# Mutating a minibinder against a VOC domain-containing protein

The target is a VOC domain-containing protein from Bacilli.

Target sequence: MIRGIDHIGVTVPDMEQATNFFKEAFAAKVIYDNLSAEDEPKSGKQVEKNLGLKPGTKEMRIRMLAVGNSANIELFQFANVAQQQPVIASDYGLQHVAFYVDDIDKATERFTDAGGKLLSKPNDLSSSAESGSGNQFVYGQAPWGMLIEMISYPAGINYPADSQAKRWTPPK

Starting binder sequence: MEEATEEEKRALREVLAFFRKKAPPEESASAVITALATIANWYRGEPVGEKALEIANEANRKGLSFEELAELIKERIGVEVER

Modelled complex:
Amino acid sequence: MIRGIDHIGVTVPDMEQATNFFKEAFAAKVIYDNLSAEDEPKSGKQVEKNLGLKPGTKEMRIRMLAVGNSANIELFQFANVAQQQPVIASDYGLQHVAFYVDDIDKATERFTDAGGKLLSKPNDLSSSAESGSGNQFVYGQAPWGMLIEMISYPAGINYPADSQAKRWTPPK
Amino acid sequence: MEEATEEEKRALREVLAFFRKKAPPEESASAVITALATIANWYRGEPVGEKALEIANEANRKGLSFEELAELIKERIGVEVER
């Protein structure tokens, strides 16, 4: 039985700067390093095959973060490989992650203070299912360009009568 | 080829200052790499953004020091990176 999303993986340009961003913006906590600065980098054919890496790529750092009560964020730092820009929202693949926040004005302030860039001011959620007093969202970018959404829906979700499931909401 | 505009140079200086102030002194190169990643994103598809990404990738490949990064930024983007 699948129990849910366990974590998401995020490749970052620098482990310590990215960790500080998540700590400052979202109160992230380091759980552990699977590959620390003191460990030898991992490389070779098996590592390349396991993750679909280009030949010669080195895994330099791997760190697990906790953010509130949710699936974890696993950070990766690679070397000896040409990096590409993160996807934008119109690209195929995983294009953003959303954080539920209690106070979107304070969350956006923390986000920018941490080095993030907002793409707009918060907007009202407007679909019939998601609209309600104080229900808002906003997109921003981490320093390296990862697309991040901050979302709050204190008025709740307007479920259709024939809904087969409830929206998962990170617990307090 | 094309030099960065004064606005682009100013943006890089501001981003450098921001991340270097947040970094411990021993992580100066890390702060510079993060600033380069930021500029690469802000100016995606433009010459300055492409140059920032190329420098970050070279650092990734060679393990460049702070001094080597500063030299490349001055040579390729035209911004002085102070200690």

Every structure and ranking here reflects a computed prediction of the interface rather than a laboratory measurement.

## 1. Candidate T38V

T38V, in helix 2 of the binder, ranks lower than the starting design. The threonine hydrogen-bonds to the backbone of target P143, whereas the valine variant cannot be placed reliably on the target. Valine is close to threonine in size and shape but has no hydroxyl, which suggests that the hydrogen bond matters. The starting design remains the running best.

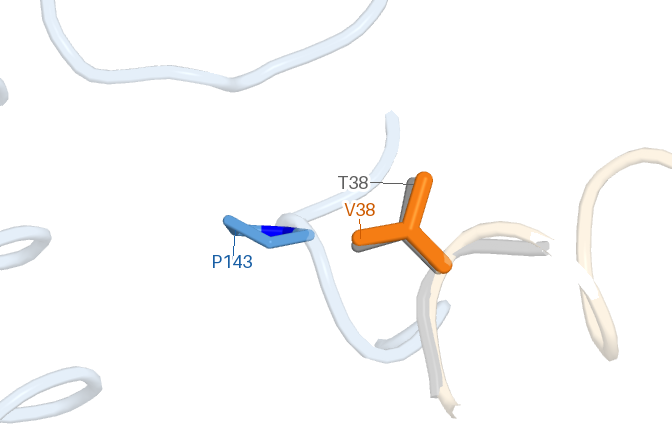
T38V beside target P143, with the old side chain in gray, the new one in orange and the target in blue. Dashes in these pictures mark polar contacts in a single prediction; the text goes by what most predictions agree on, which may be fewer bonds.

## 2. Candidate W42R

With W42R, also in helix 2, the ranking is essentially unchanged, and the mutation is not kept. Tryptophan rests against target K117. Arginine preserves that contact, although it brings a positive charge close to the lysine's own. The aromatic ring seems dispensable, perhaps because another long side chain can offer similar packing.

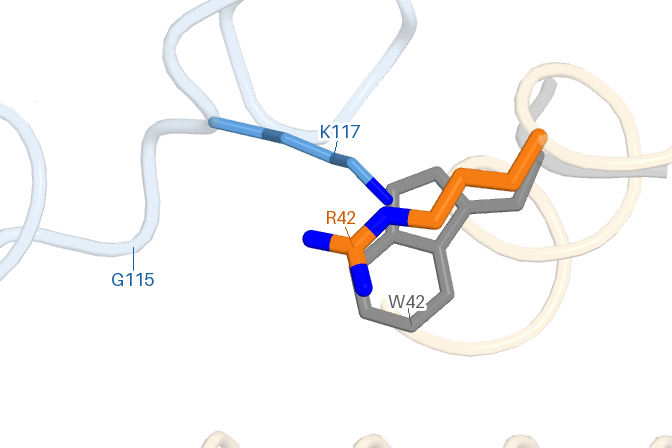
W42R with target G115 and K117.

## 3. Candidate T34H

The helix 2 mutation T34H ranks lower than the running best and is dropped. Binder T34 lies against target Q17, but with histidine the prediction settles on no dependable arrangement of the complex. The ring may be too bulky for this spot, though there are no new contacts from which to confirm it.

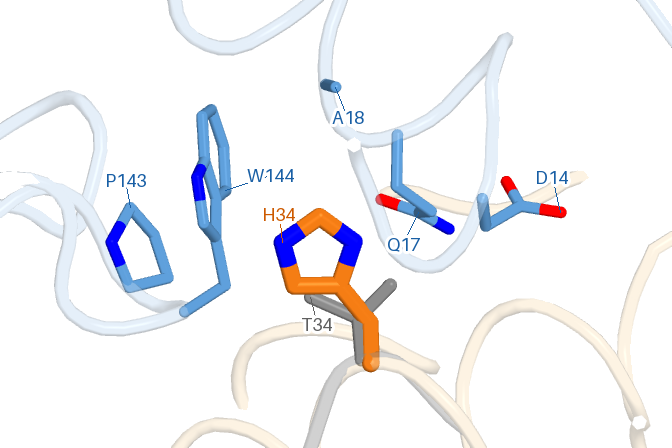
T34H with target D14, Q17, A18, P143 and W144.

## 4. Candidate N41R

N41R, further along helix 2, ranks far lower and is discarded. The asparagine hydrogen-bonds to target Q141 and sits against target G145. Once arginine replaces it, the binder's position becomes uncertain. A long, charged side chain is plausibly hard to accommodate where a compact, neutral one lies close to the target's main chain.

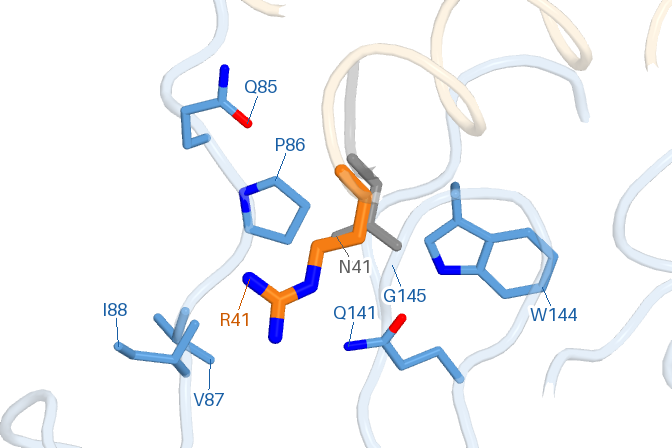
N41R with target residues including Q85, P86, Q141, W144 and G145.

## 5. Candidate A31I+N41D

Together, the helix 2 mutations A31I+N41D rank far lower, and neither is retained. Binder A31 only grazes target Q17, while binder N41 engages target Q141 and G145. The double mutant has no reliable placement. Aspartate keeps roughly the shape of asparagine but trades its hydrogen-bond donor for a negative charge, and isoleucine adds bulk near the target surface. Either change, or both, could be responsible.

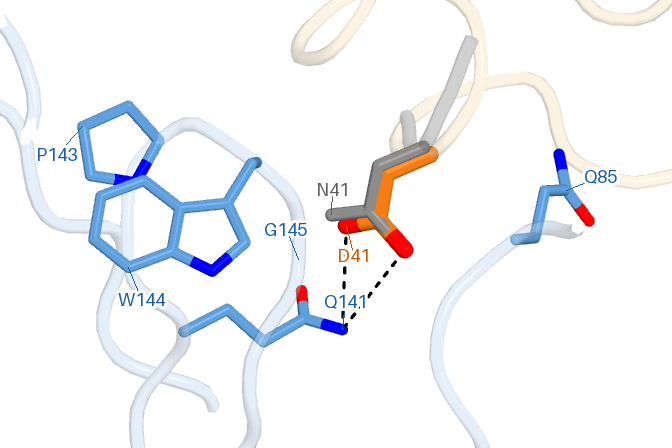
N41D with target Q85, Q141, P143, W144 and G145.

## 6. Candidate N41H

N41H ranks higher than the starting design and becomes the running best. Histidine gives up the asparagine's hydrogen bond to target Q141, but it nestles among target P86, Q141, W144 and G145 and hydrogen-bonds to the backbone of P143 and G145.

A flat, largely neutral imidazole offers both a surface for packing and nitrogens for hydrogen bonding. That combination probably fills this site more fully than asparagine does, without the length of arginine or the full charge of arginine or aspartate.

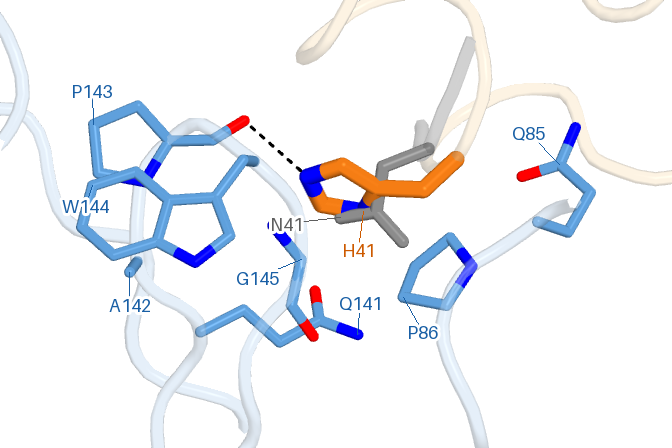
N41H with target residues including P86, Q141, P143, W144 and G145.

## 7. Candidate S30G+R61L

Adding S30G+R61L gives a design that ranks far higher, and both mutations join N41H in the running best. In helix 2, binder S30 touches and hydrogen-bonds to target D14, whereas glycine only brushes target D14 and Q17. In helix 3, binder R61 hardly reaches target N80, whereas leucine settles against target N80 and V81. Elsewhere, binder K22 loses a hydrogen bond to the backbone of target D113.

Leucine may supply useful nonpolar packing on the target loop, and glycine may let helix 2 sit more comfortably beside target D14. Because the mutations arrive together, the gain cannot be assigned to either.

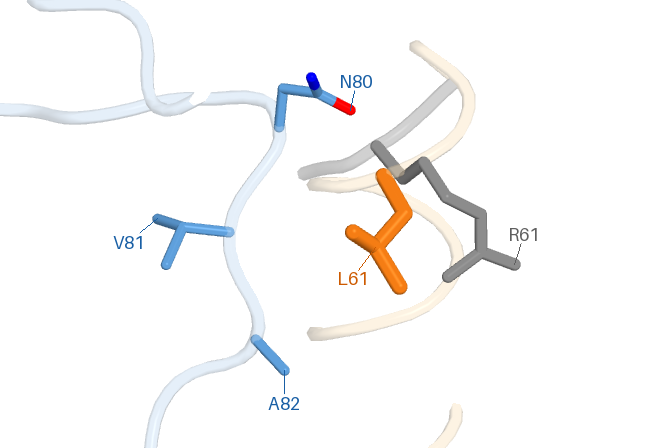
R61L with target N80, V81 and A82.

## 8. Candidate A23G+N60G

A23G+N60G ranks far lower than the running best and is set aside. Binder position 23, in a loop, has only marginal contact with the target as either alanine or glycine. Binder N60, in helix 3, lies against target A79, hydrogen-bonds to the backbone of target F78, N80 and V81, and forms a main-chain-to-main-chain hydrogen bond with N80. Glycine retains only a faint touch on A79 and N80.

New contacts from binder K22 to target Q17 and D113, and from binder P24 to target E16, do not compensate. The lost bonds at position 60 are a plausible cause, but added flexibility from either glycine could also contribute.

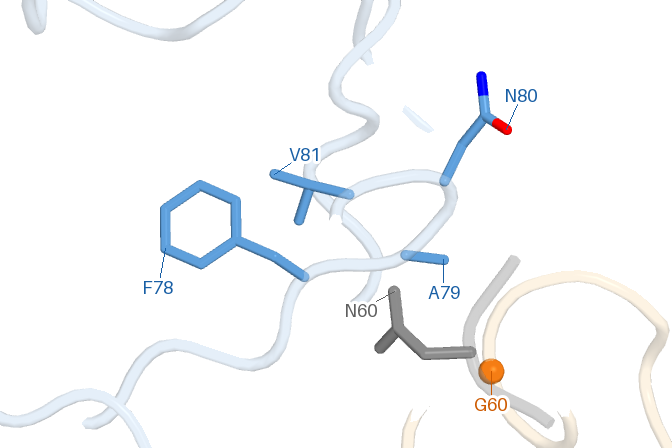
N60G with target F78, A79, N80 and V81.

## 9. Candidate N60S

N60S ranks about level with the running best, which keeps its asparagine. Serine loses the contacts with target F78 and A79 but still hydrogen-bonds to the backbone of target N80 and V81, and the main-chain pairing with N80 survives. Binder K22 also gains a hydrogen bond to the backbone of target D113, and binder L53 meets target Q83. A small polar residue appears sufficient to hold this stretch of the target.

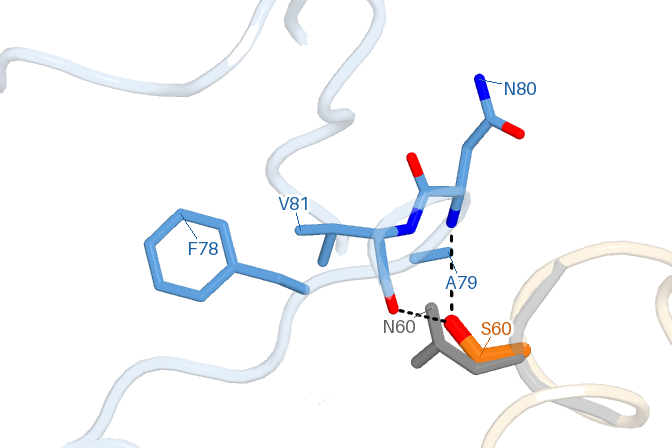
N60S with target F78, A79, N80 and V81.

## 10. Candidate F19L

In helix 1, F19L ranks lower, so phenylalanine stays. Its ring leans on target P143, while leucine makes only glancing contact with target Q17. Helix 2 is affected too: binder A37 loses contact with target P13, and binder T38 loses its main-chain hydrogen bond with target P143. Aromatic rings often pair well with proline, and this one may also help to seat the neighboring helix.

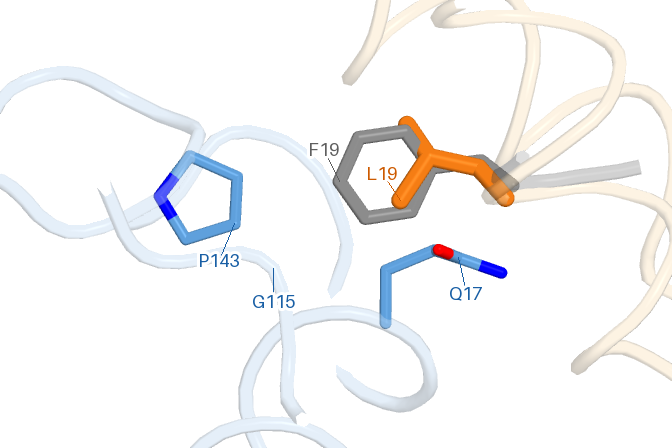
F19L with target Q17, G115 and P143.

## 11. Candidate G30Y

The candidate carrying G30Y ranks far lower and is not taken forward. Tyrosine presses against target D14, which glycine scarcely contacts. Binder R44 gains a contact with target I88, but binder A37 parts from target P13. The large side chain may prop helix 2 away from the surface, gaining a local contact at the expense of the fit further along.

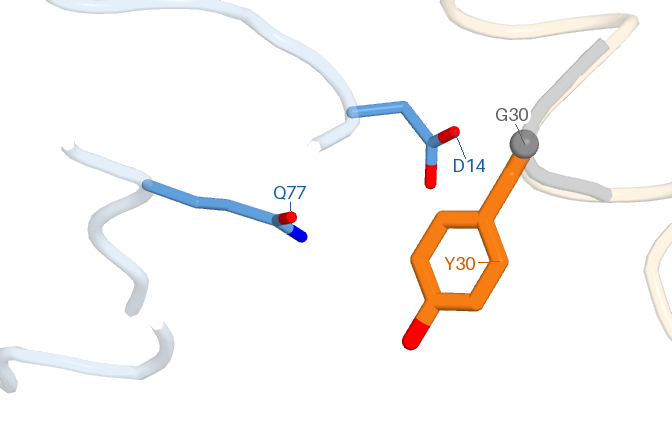
G30Y with target D14 and Q77.

## 12. Candidate N60K

N60K leaves the ranking about the same and is not adopted. In place of the asparagine's side-chain contacts with target F78 through V81, lysine hydrogen-bonds to the backbone of target P13 and lies along target Q83. The main-chain hydrogen bond with target N80 persists. Asparagine, serine and lysine all share that bond, and the glycine-containing double mutant lacks it, so it may matter more than any particular side-chain contact.

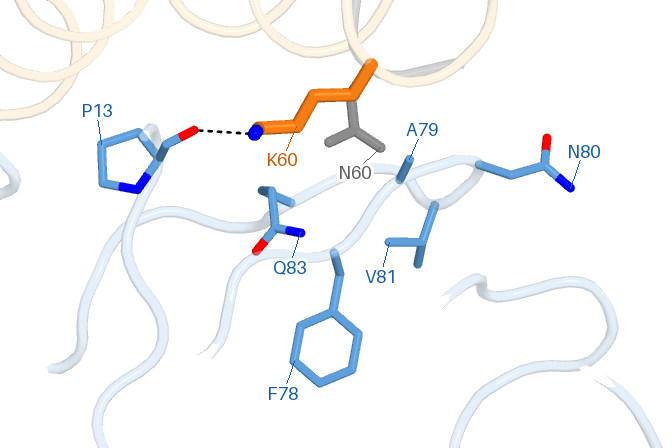
N60K with target P13, F78, A79, N80, V81 and Q83.

## 13. Candidate G30H+W42D

With G30H+W42D, both in helix 2, the design ranks far lower, and the running best stands. Before the change, binder G30 skims target D14 and Q17, and binder W42 rests on target K117. Afterward, the complex is too uncertain for contacts to be assigned. Aspartate could in principle attract the lysine but offers much less packing surface, while histidine may crowd position 30. Their effects cannot be separated here.

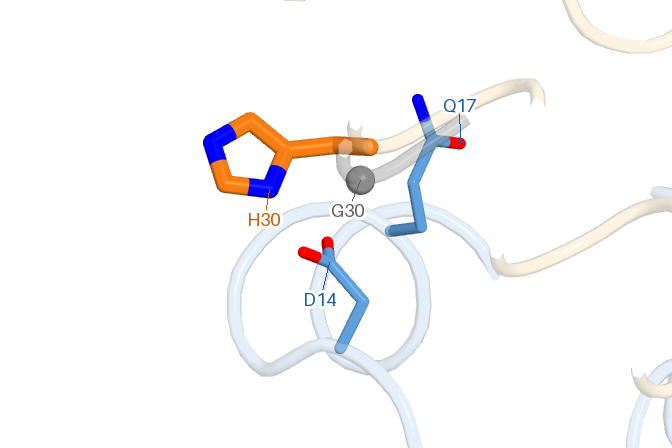
G30H with target D14 and Q17.

## 14. Candidate G30N

G30N ranks far lower, and glycine is retained. Unlike glycine, asparagine sits against target D14 and hydrogen-bonds to it, but binder A37 loses its contacts with target P13 and W144. As with tyrosine, closer contact at D14 comes with poorer packing about two helical turns away. Position 30 appears to have little room for a side chain, even one that forms a hydrogen bond.

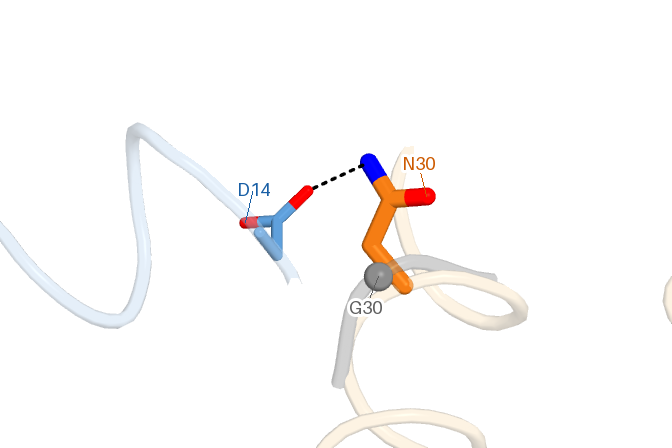
G30N with target D14.

## 15. Candidate A29K

A29K, in helix 2, ranks higher and is carried into the running best. Neither alanine nor lysine makes a persistent contact with the target, so the contacts do not explain the gain. An effect on the binder's surface charge is possible but remains conjecture.

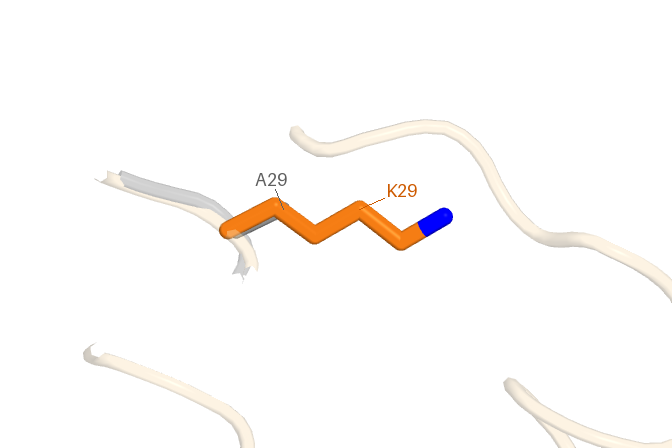
A29K, with no target residue near enough to be drawn.

## 16. Candidate N57H

The helix 3 mutation N57H ranks lower and is not kept. Asparagine touches target A82 and hydrogen-bonds to the backbone of target Q83. Histidine keeps the A82 contact but loses the hydrogen bond, and a new contact between binder R44 and target I88 does not make up for it. The amide probably suits the geometry of this backbone better than the ring does.

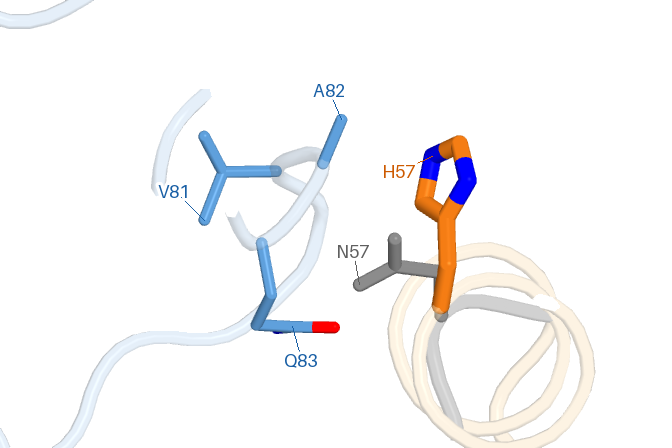
N57H with target V81, A82 and Q83.

## The final design and what the target favors

The best design overall is candidate 15, which carries A29K+S30G+N41H+R61L. It ranks far higher than the starting design, and its interface is predicted with confidence.

Final binder sequence: MEEATEEEKRALREVLAFFRKKAPPEESKGAVITALATIAHWYRGEPVGEKALEIANEANLKGLSFEELAELIKERIGVEVER

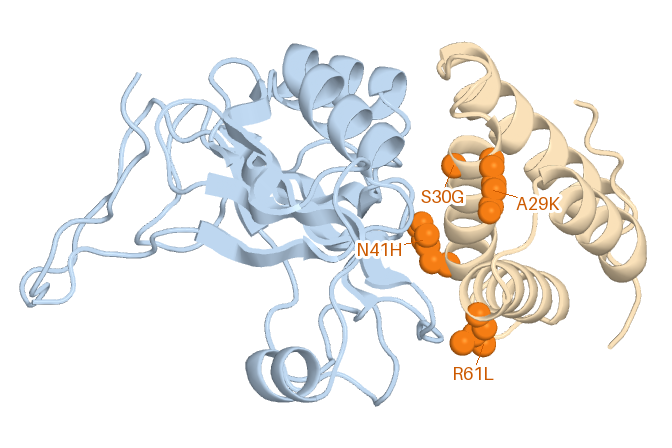
The whole final complex, with the target in pale blue, the binder in pale orange and the side chains that differ from the start as orange spheres.

The predictions favor a binder that combines close packing with hydrogen bonds to the target's exposed backbone. Around target P143 to G145, this means histidine at binder position 41, a hydroxyl-bearing threonine at 38 and an aromatic ring at 19, with binder A37 seated against target P13 and W144. Near target D14 and Q17, small residues are preferred: glycine at binder position 30 and threonine rather than histidine at 34.

Along target F78 to Q83, the favored binder has asparagine at 57 and a residue at 60 that preserves the main-chain bond to target N80, as asparagine, serine and lysine do. Leucine at binder position 61 adds packing, although its benefit is seen only together with S30G. Binder position 42 accepts tryptophan or arginine, and lysine is favored at 29 without an evident contact.

The predictions argue against larger side chains at binder positions 30 and 34, against arginine and possibly aspartate at 41, and against replacing the ring at 19 with leucine. They also disfavor mutations that give up the hydrogen bonds from binder positions 38 and 57 to the target's backbone.